Mutations in a minibinder designed against an Aquimarina Hpt domain-containing protein

The target is an Hpt domain-containing protein from Aquimarina, possibly a single domain of it.

Target sequence: MSISYDLEKVKELAGGDESFVEILLQTFLEEIPEDLKNMSDAVAVNDAKVAYQYAHKMKPNFQLFGIDVIDHIKRIESWANEEITFDEAKVALLVVEEKAEKAIVSLRELLNK

Starting binder sequence: SEDEEKARRVARIMKRMLRQHGLTLKDKDSPEFRRILDKFIGYAAFEGVILSREELLRELEKV

All structures and binding outcomes described here are computed, and none comes from an experiment.

R16L, in the first helix of the starting binder, is predicted to weaken binding greatly. Arg16 rests against target Ile23 and forms a salt bridge with target Glu30. Leucine keeps the nonpolar contact but cannot pair with a carboxylate, so the lost salt bridge is the likely cost. The starting sequence remains the working design.

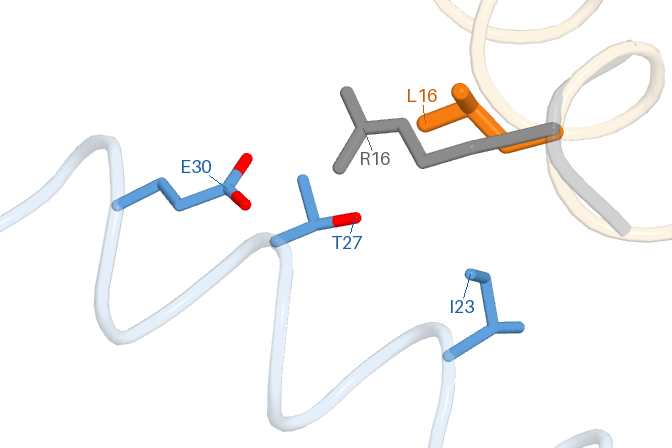
R16L beside target Ile23, Thr27 and Glu30, with the old side chain in gray, the new one in orange and target residues in blue. Throughout, dashed lines are the polar contacts of just the one model drawn; the discussion ignores those that don't recur across predictions.

K39W, in the binder's second helix, is predicted to be deleterious. Lys39 lies against target Asp17 and Phe20 and donates a hydrogen bond to the backbone of target Ala14. Tryptophan retains the first two contacts and loses the bond. Its large, rigid ring may fit too poorly to make up the difference, and the mutation is dropped.

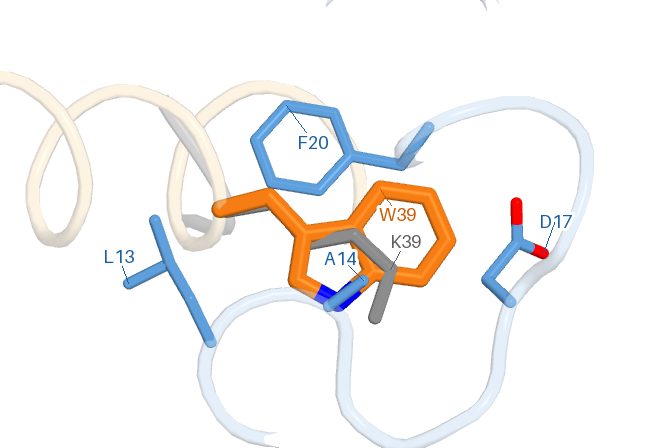
K39W with target Leu13, Ala14, Asp17 and Phe20.

For R9F, the predicted effect is negative. Arg9, in the first helix, contacts target Glu31 and forms a salt bridge with it. Phe9 instead meets target Pro60, Asn61 and Leu64, and the binder shifts position. Binder Glu5 now reaches target His56 and Lys57, and binder Arg12 reaches Glu31, while binder Ile13, Met17 and Lys39 lose contact with target Thr27, Ser19 and Asp17, respectively. The charge pair may help hold the original placement, so Arg9 stays.

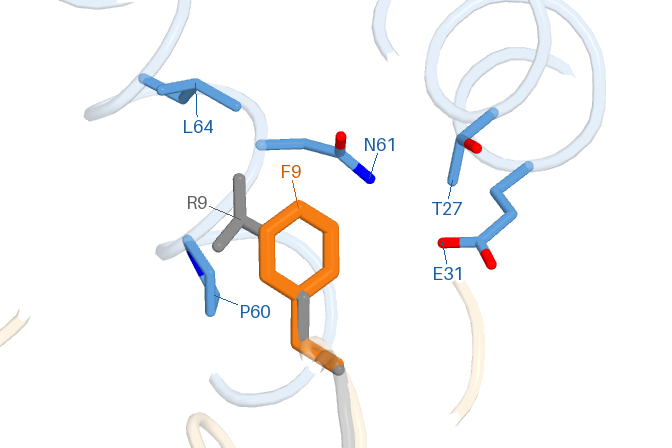
R9F with target Thr27, Glu31, Pro60, Asn61 and Leu64, the old binder superposed on the new pose.

Y43E is predicted to weaken binding severely. Tyr43 extends from the second helix onto target Leu13 and Leu24, whereas the glutamate variant cannot be placed reliably on the target. Replacing a broad ring with a short, charged side chain plausibly removes an anchor and puts a carboxylate where it is poorly solvated. The mutation is discarded.

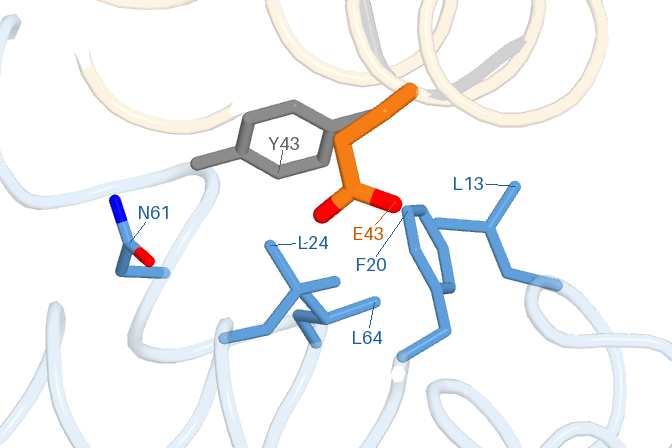
Y43E with target Leu13, Phe20, Leu24, Asn61 and Leu64, the variant superposed on the earlier design's pose.

G42S is predicted to be neutral. Glycine and serine at this second-helix position both only graze target Leu13, which suggests room for a small side chain but little to gain from it. Binder Arg9 loses its packing against target Glu31 without evident cost. The working design keeps glycine.

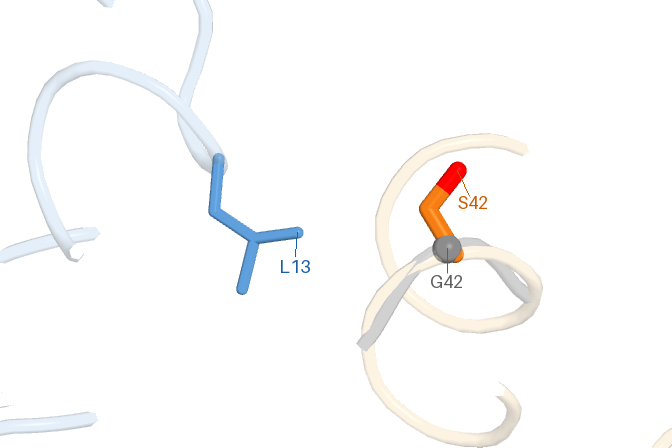
G42S beside target Leu13.

The predicted effect of I13L/E47R is strongly negative. In the first helix, Leu13 keeps the contact that Ile13 makes with target Thr27 and adds target Ile23. In the second, Glu47 lies against target Pro60 and hydrogen-bonds to target Asn61, whereas Arg47 merely brushes those residues and target Glu31 and Lys57. Binder Met17 also leaves target Ser19. The lost hydrogen bond is a plausible cause, but the two mutations are not tested apart. Neither is retained.

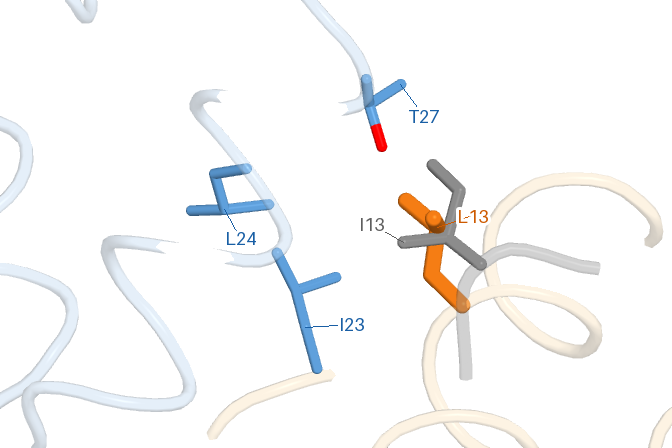
I13L with target Ile23, Leu24 and Thr27.

R19K/F46V is predicted to strengthen binding. Neither arginine nor lysine at position 19, in the first helix, makes lasting contact with the target. In the second helix, Phe46 lies on target Pro60 and Leu64, while the smaller Val46 only skims these and target Leu13. Binder Tyr43 gains a contact with Leu64, and binder Met17 loses one with target Ser19. Removing the phenyl ring may let the tyrosine settle more fully among the target's leucines, although a contribution from Lys19 cannot be excluded. Both mutations enter the working design.

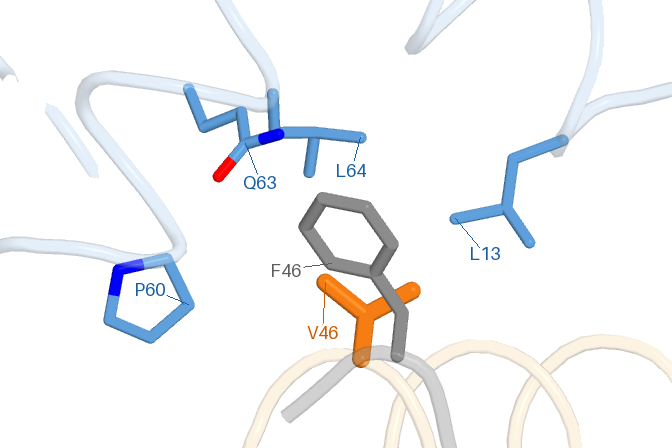
F46V with target Leu13, Pro60, Gln63 and Leu64.

H21Y/V46P is predicted to be strongly deleterious. Binder His21, in the first helix, only just reaches target Ser19, while Tyr21 rests on it and hydrogen-bonds to target Asp17. Binder Lys39 trades the salt bridge it makes with Asp17 in the working design for a hydrogen bond to the target Ala14 backbone. Pro46 keeps only a faint contact with target Pro60. Proline lacks a backbone amide hydrogen and may distort the second helix near Tyr43, though the tyrosine at position 21 could share the blame. The pair is set aside.

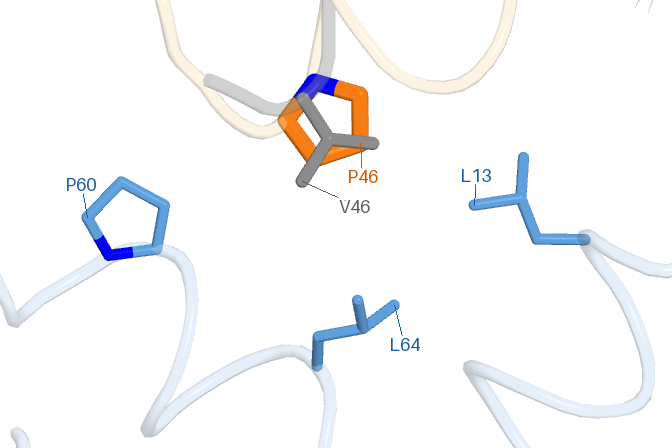
V46P with target Leu13, Pro60 and Leu64.

With M17F/R34K, the predicted effect is positive. In the working design, Met17 packs only against target Phe20, whereas Phe17 spans target Ser19, Phe20 and Ile23. Position 34, in the second helix, has no persistent target contact with either side chain, and binder Arg9 loses its packing against target Glu31. A broad, rigid ring covering this largely nonpolar patch is the likelier source of the gain, though it is not isolated. Both mutations are carried forward.

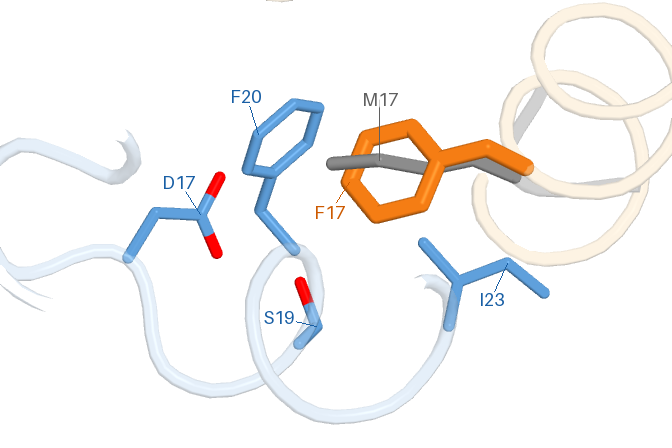
M17F with target Asp17, Ser19, Phe20 and Ile23.

F17L/F40T is predicted to weaken binding substantially. Binder Leu17 reaches the same three target residues as Phe17. In the second helix, however, Phe40 packs against target Phe20, which Thr40 scarcely reaches. Binder Arg9 regains its packing on target Glu31, and binder Arg16 adds hydrogen bonds to target Gln26 and Thr27. These additions apparently cannot offset the removal of two aromatic rings around Phe20, and the working design is unchanged.

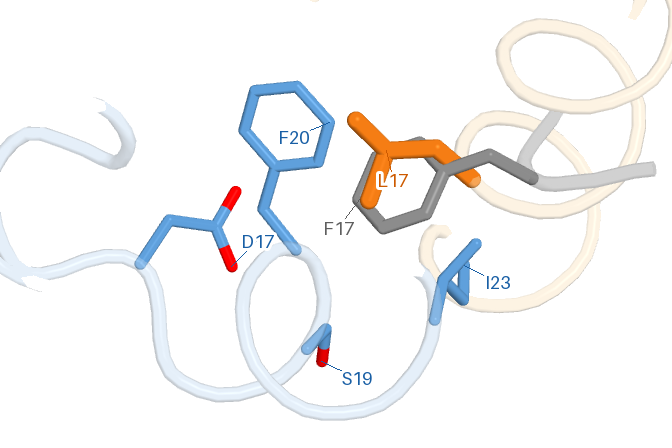
F17L with target Asp17, Ser19, Phe20 and Ile23.

F40Y/Y43F has a strongly negative predicted effect. Before mutation, binder Phe40 contacts target Phe20, and binder Tyr43 contacts target Leu13, Leu24 and Leu64. Afterward there is no dependable model of the complex, although the chemical change amounts to moving a hydroxyl between two rings. The added group may be hard to bury at position 40, or the missing one may matter at position 43, but the contacts do not settle this. Both original residues are kept.

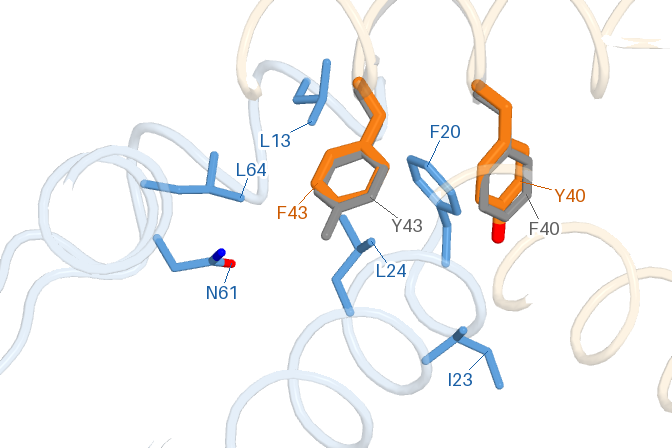
F40Y/Y43F with target Leu13, Phe20, Ile23, Leu24, Asn61 and Leu64.

K39L is predicted to be beneficial. Lys39 packs against target Asp17 and Phe20 and forms a salt bridge with the aspartate. Leu39 keeps both packing contacts and adds target Ala14, while binder Arg35, one helical turn away, takes over the salt bridge. Binder Ile13 also gains contact with target Ile23. Taken with the tryptophan result, this suggests that position 39 suits a medium-sized nonpolar side chain, with the charge supplied by a neighbor. Leu39 joins the working design.

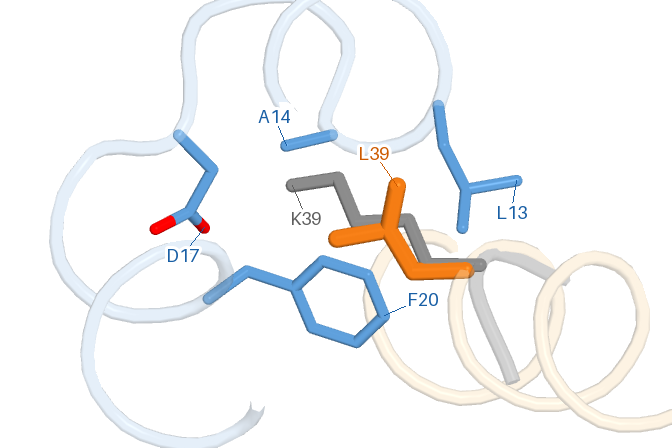
K39L with target Leu13, Ala14, Asp17 and Phe20.

R35A/E47Q is predicted to weaken binding sharply. Ala35 is too short to engage the target, so the salt bridge from Arg35 to target Asp17 disappears. Gln47 preserves the hydrogen bond from Glu47 to target Asn61 but removes a negative charge, and binder Ile13 loses target Ile23. Leaving Asp17 unpaired beside a leucine is the most visible liability, although the charge at position 47 may also count. Neither mutation is adopted.

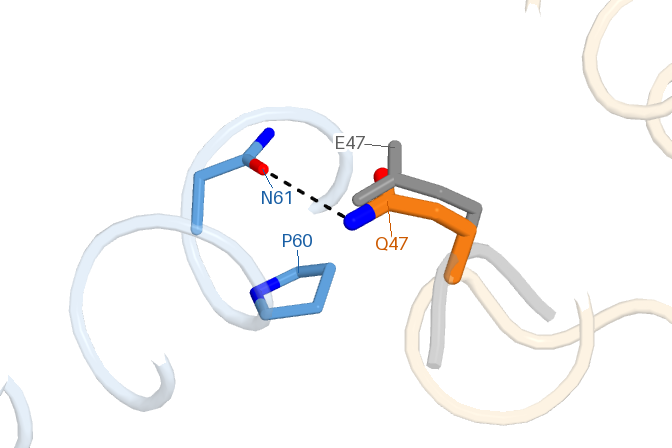
E47Q with target Pro60 and Asn61.

H21F/V46E is predicted to be highly deleterious. In the working design, binder His21 grazes target Ser19 and binder Val46 now sits against target Leu13, but the variant yields no trustworthy binding arrangement. A carboxylate probably suits this nonpolar surface poorly. However, both designs with a larger ring at position 21 also change position 46, so the two effects cannot be separated. His21 and Val46 remain.

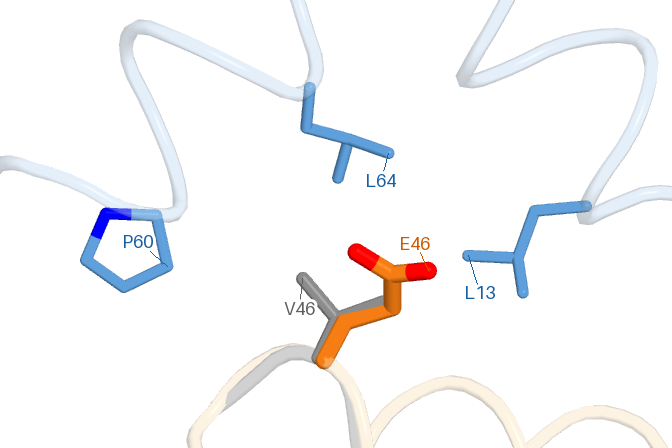
V46E with target Leu13, Pro60 and Leu64, the variant superposed on the earlier design's pose.

For F40L, the predicted effect is negative. Leu40 still contacts target Phe20, as Phe40 does, but binder Ile13 loses contact with target Ile23. This single mutation suggests that hydrophobicity alone is insufficient and that the size and flat face of a phenyl ring fit better, consistent with the earlier threonine variant. Phe40 is retained.

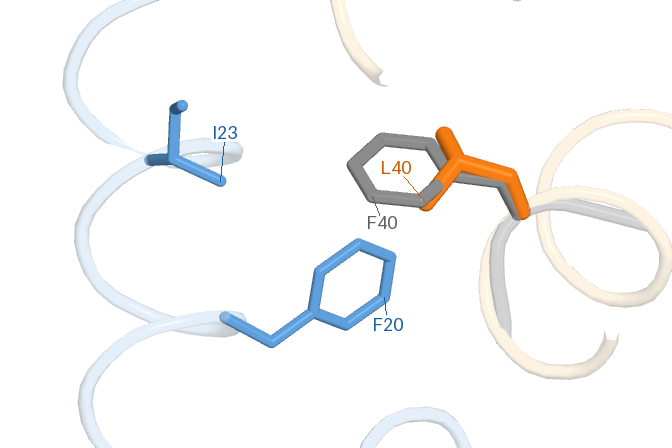
F40L with target Phe20 and Ile23.

F17V/I41L is predicted to weaken binding. Binder Val17 keeps target Phe20 and Ile23 but falls short of target Ser19, which binder Gln20 now contacts. Position 41, in the second helix, makes no sustained target contact as either isoleucine or leucine. Binder Arg16 adds hydrogen bonds to target Gln26 and Thr27, and binder Ile13 loses Ile23. Reduced coverage by the small valine is the likely cause, though Leu41 could alter the binder's own packing. The pair is not kept.

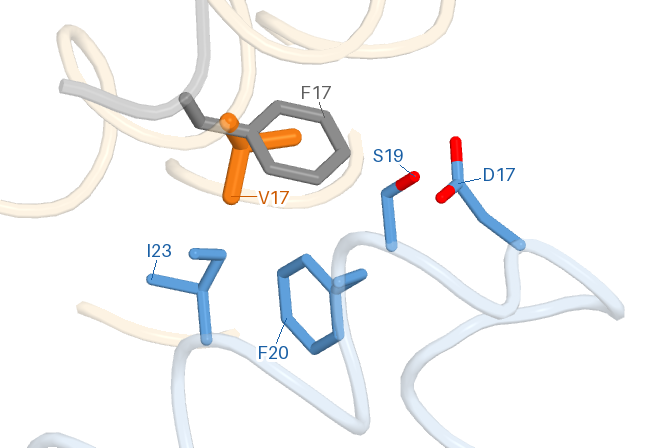
F17V, from the F17V/I41L design, with target Asp17, Ser19, Phe20 and Ile23.

F17V/R35H has a large negative predicted effect. Here binder Val17 retains only target Ile23, losing Ser19 and Phe20. His35, shorter than arginine and mostly uncharged at neutral pH, makes only a glancing contact with target Asp17 in place of the salt bridge. Binder Arg16 gains a hydrogen bond to target Thr27, and binder Gln20 contacts Ile23 as binder Ile13 leaves it. The drop exceeds that of the other Val17 design, which supports a role for the Arg35 salt bridge. The working design stands.

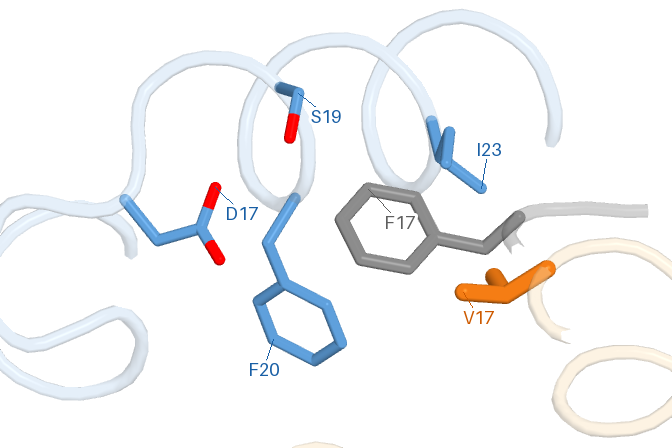
F17V, from the F17V/R35H design, with target Asp17, Ser19, Phe20 and Ile23.

The best design overall carries M17F/R19K/R34K/K39L/F46V. It is predicted to bind much more strongly than the starting binder, and its interface is modelled with confidence.

Final binder sequence: SEDEEKARRVARIMKRFLKQHGLTLKDKDSPEFKRILDLFIGYAAVEGVILSREELLRELEKV

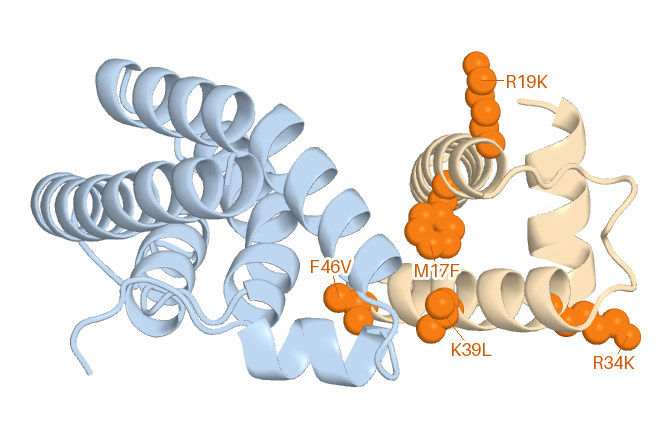
The final complex, with the target in pale blue, the binder in pale orange and side chains that differ from the start as orange spheres.

The predictions favor a nonpolar center with closely matched side-chain shapes. Target Phe20 is best served by phenylalanines at binder positions 17 and 40 and a leucine at 39, with binder Ile13 on neighboring target Ile23 and Thr27. Target Leu13, Leu24 and Leu64 are covered by binder Tyr43, with a compact valine alongside at 46. Around this center, the favored designs pair binder Arg9, Arg16 and Arg35 with target Glu31, Glu30 and Asp17, respectively, and keep binder Glu47 hydrogen-bonded to target Asn61.

The predictions disfavor replacing those arginines, shrinking the ring at 40, or placing tryptophan at 39 or glutamate at 43. On the less direct evidence of paired mutations, they also disfavor smaller residues at 17, proline or glutamate at 46, arginine at 47 and exchanging the aromatic residues at 40 and 43.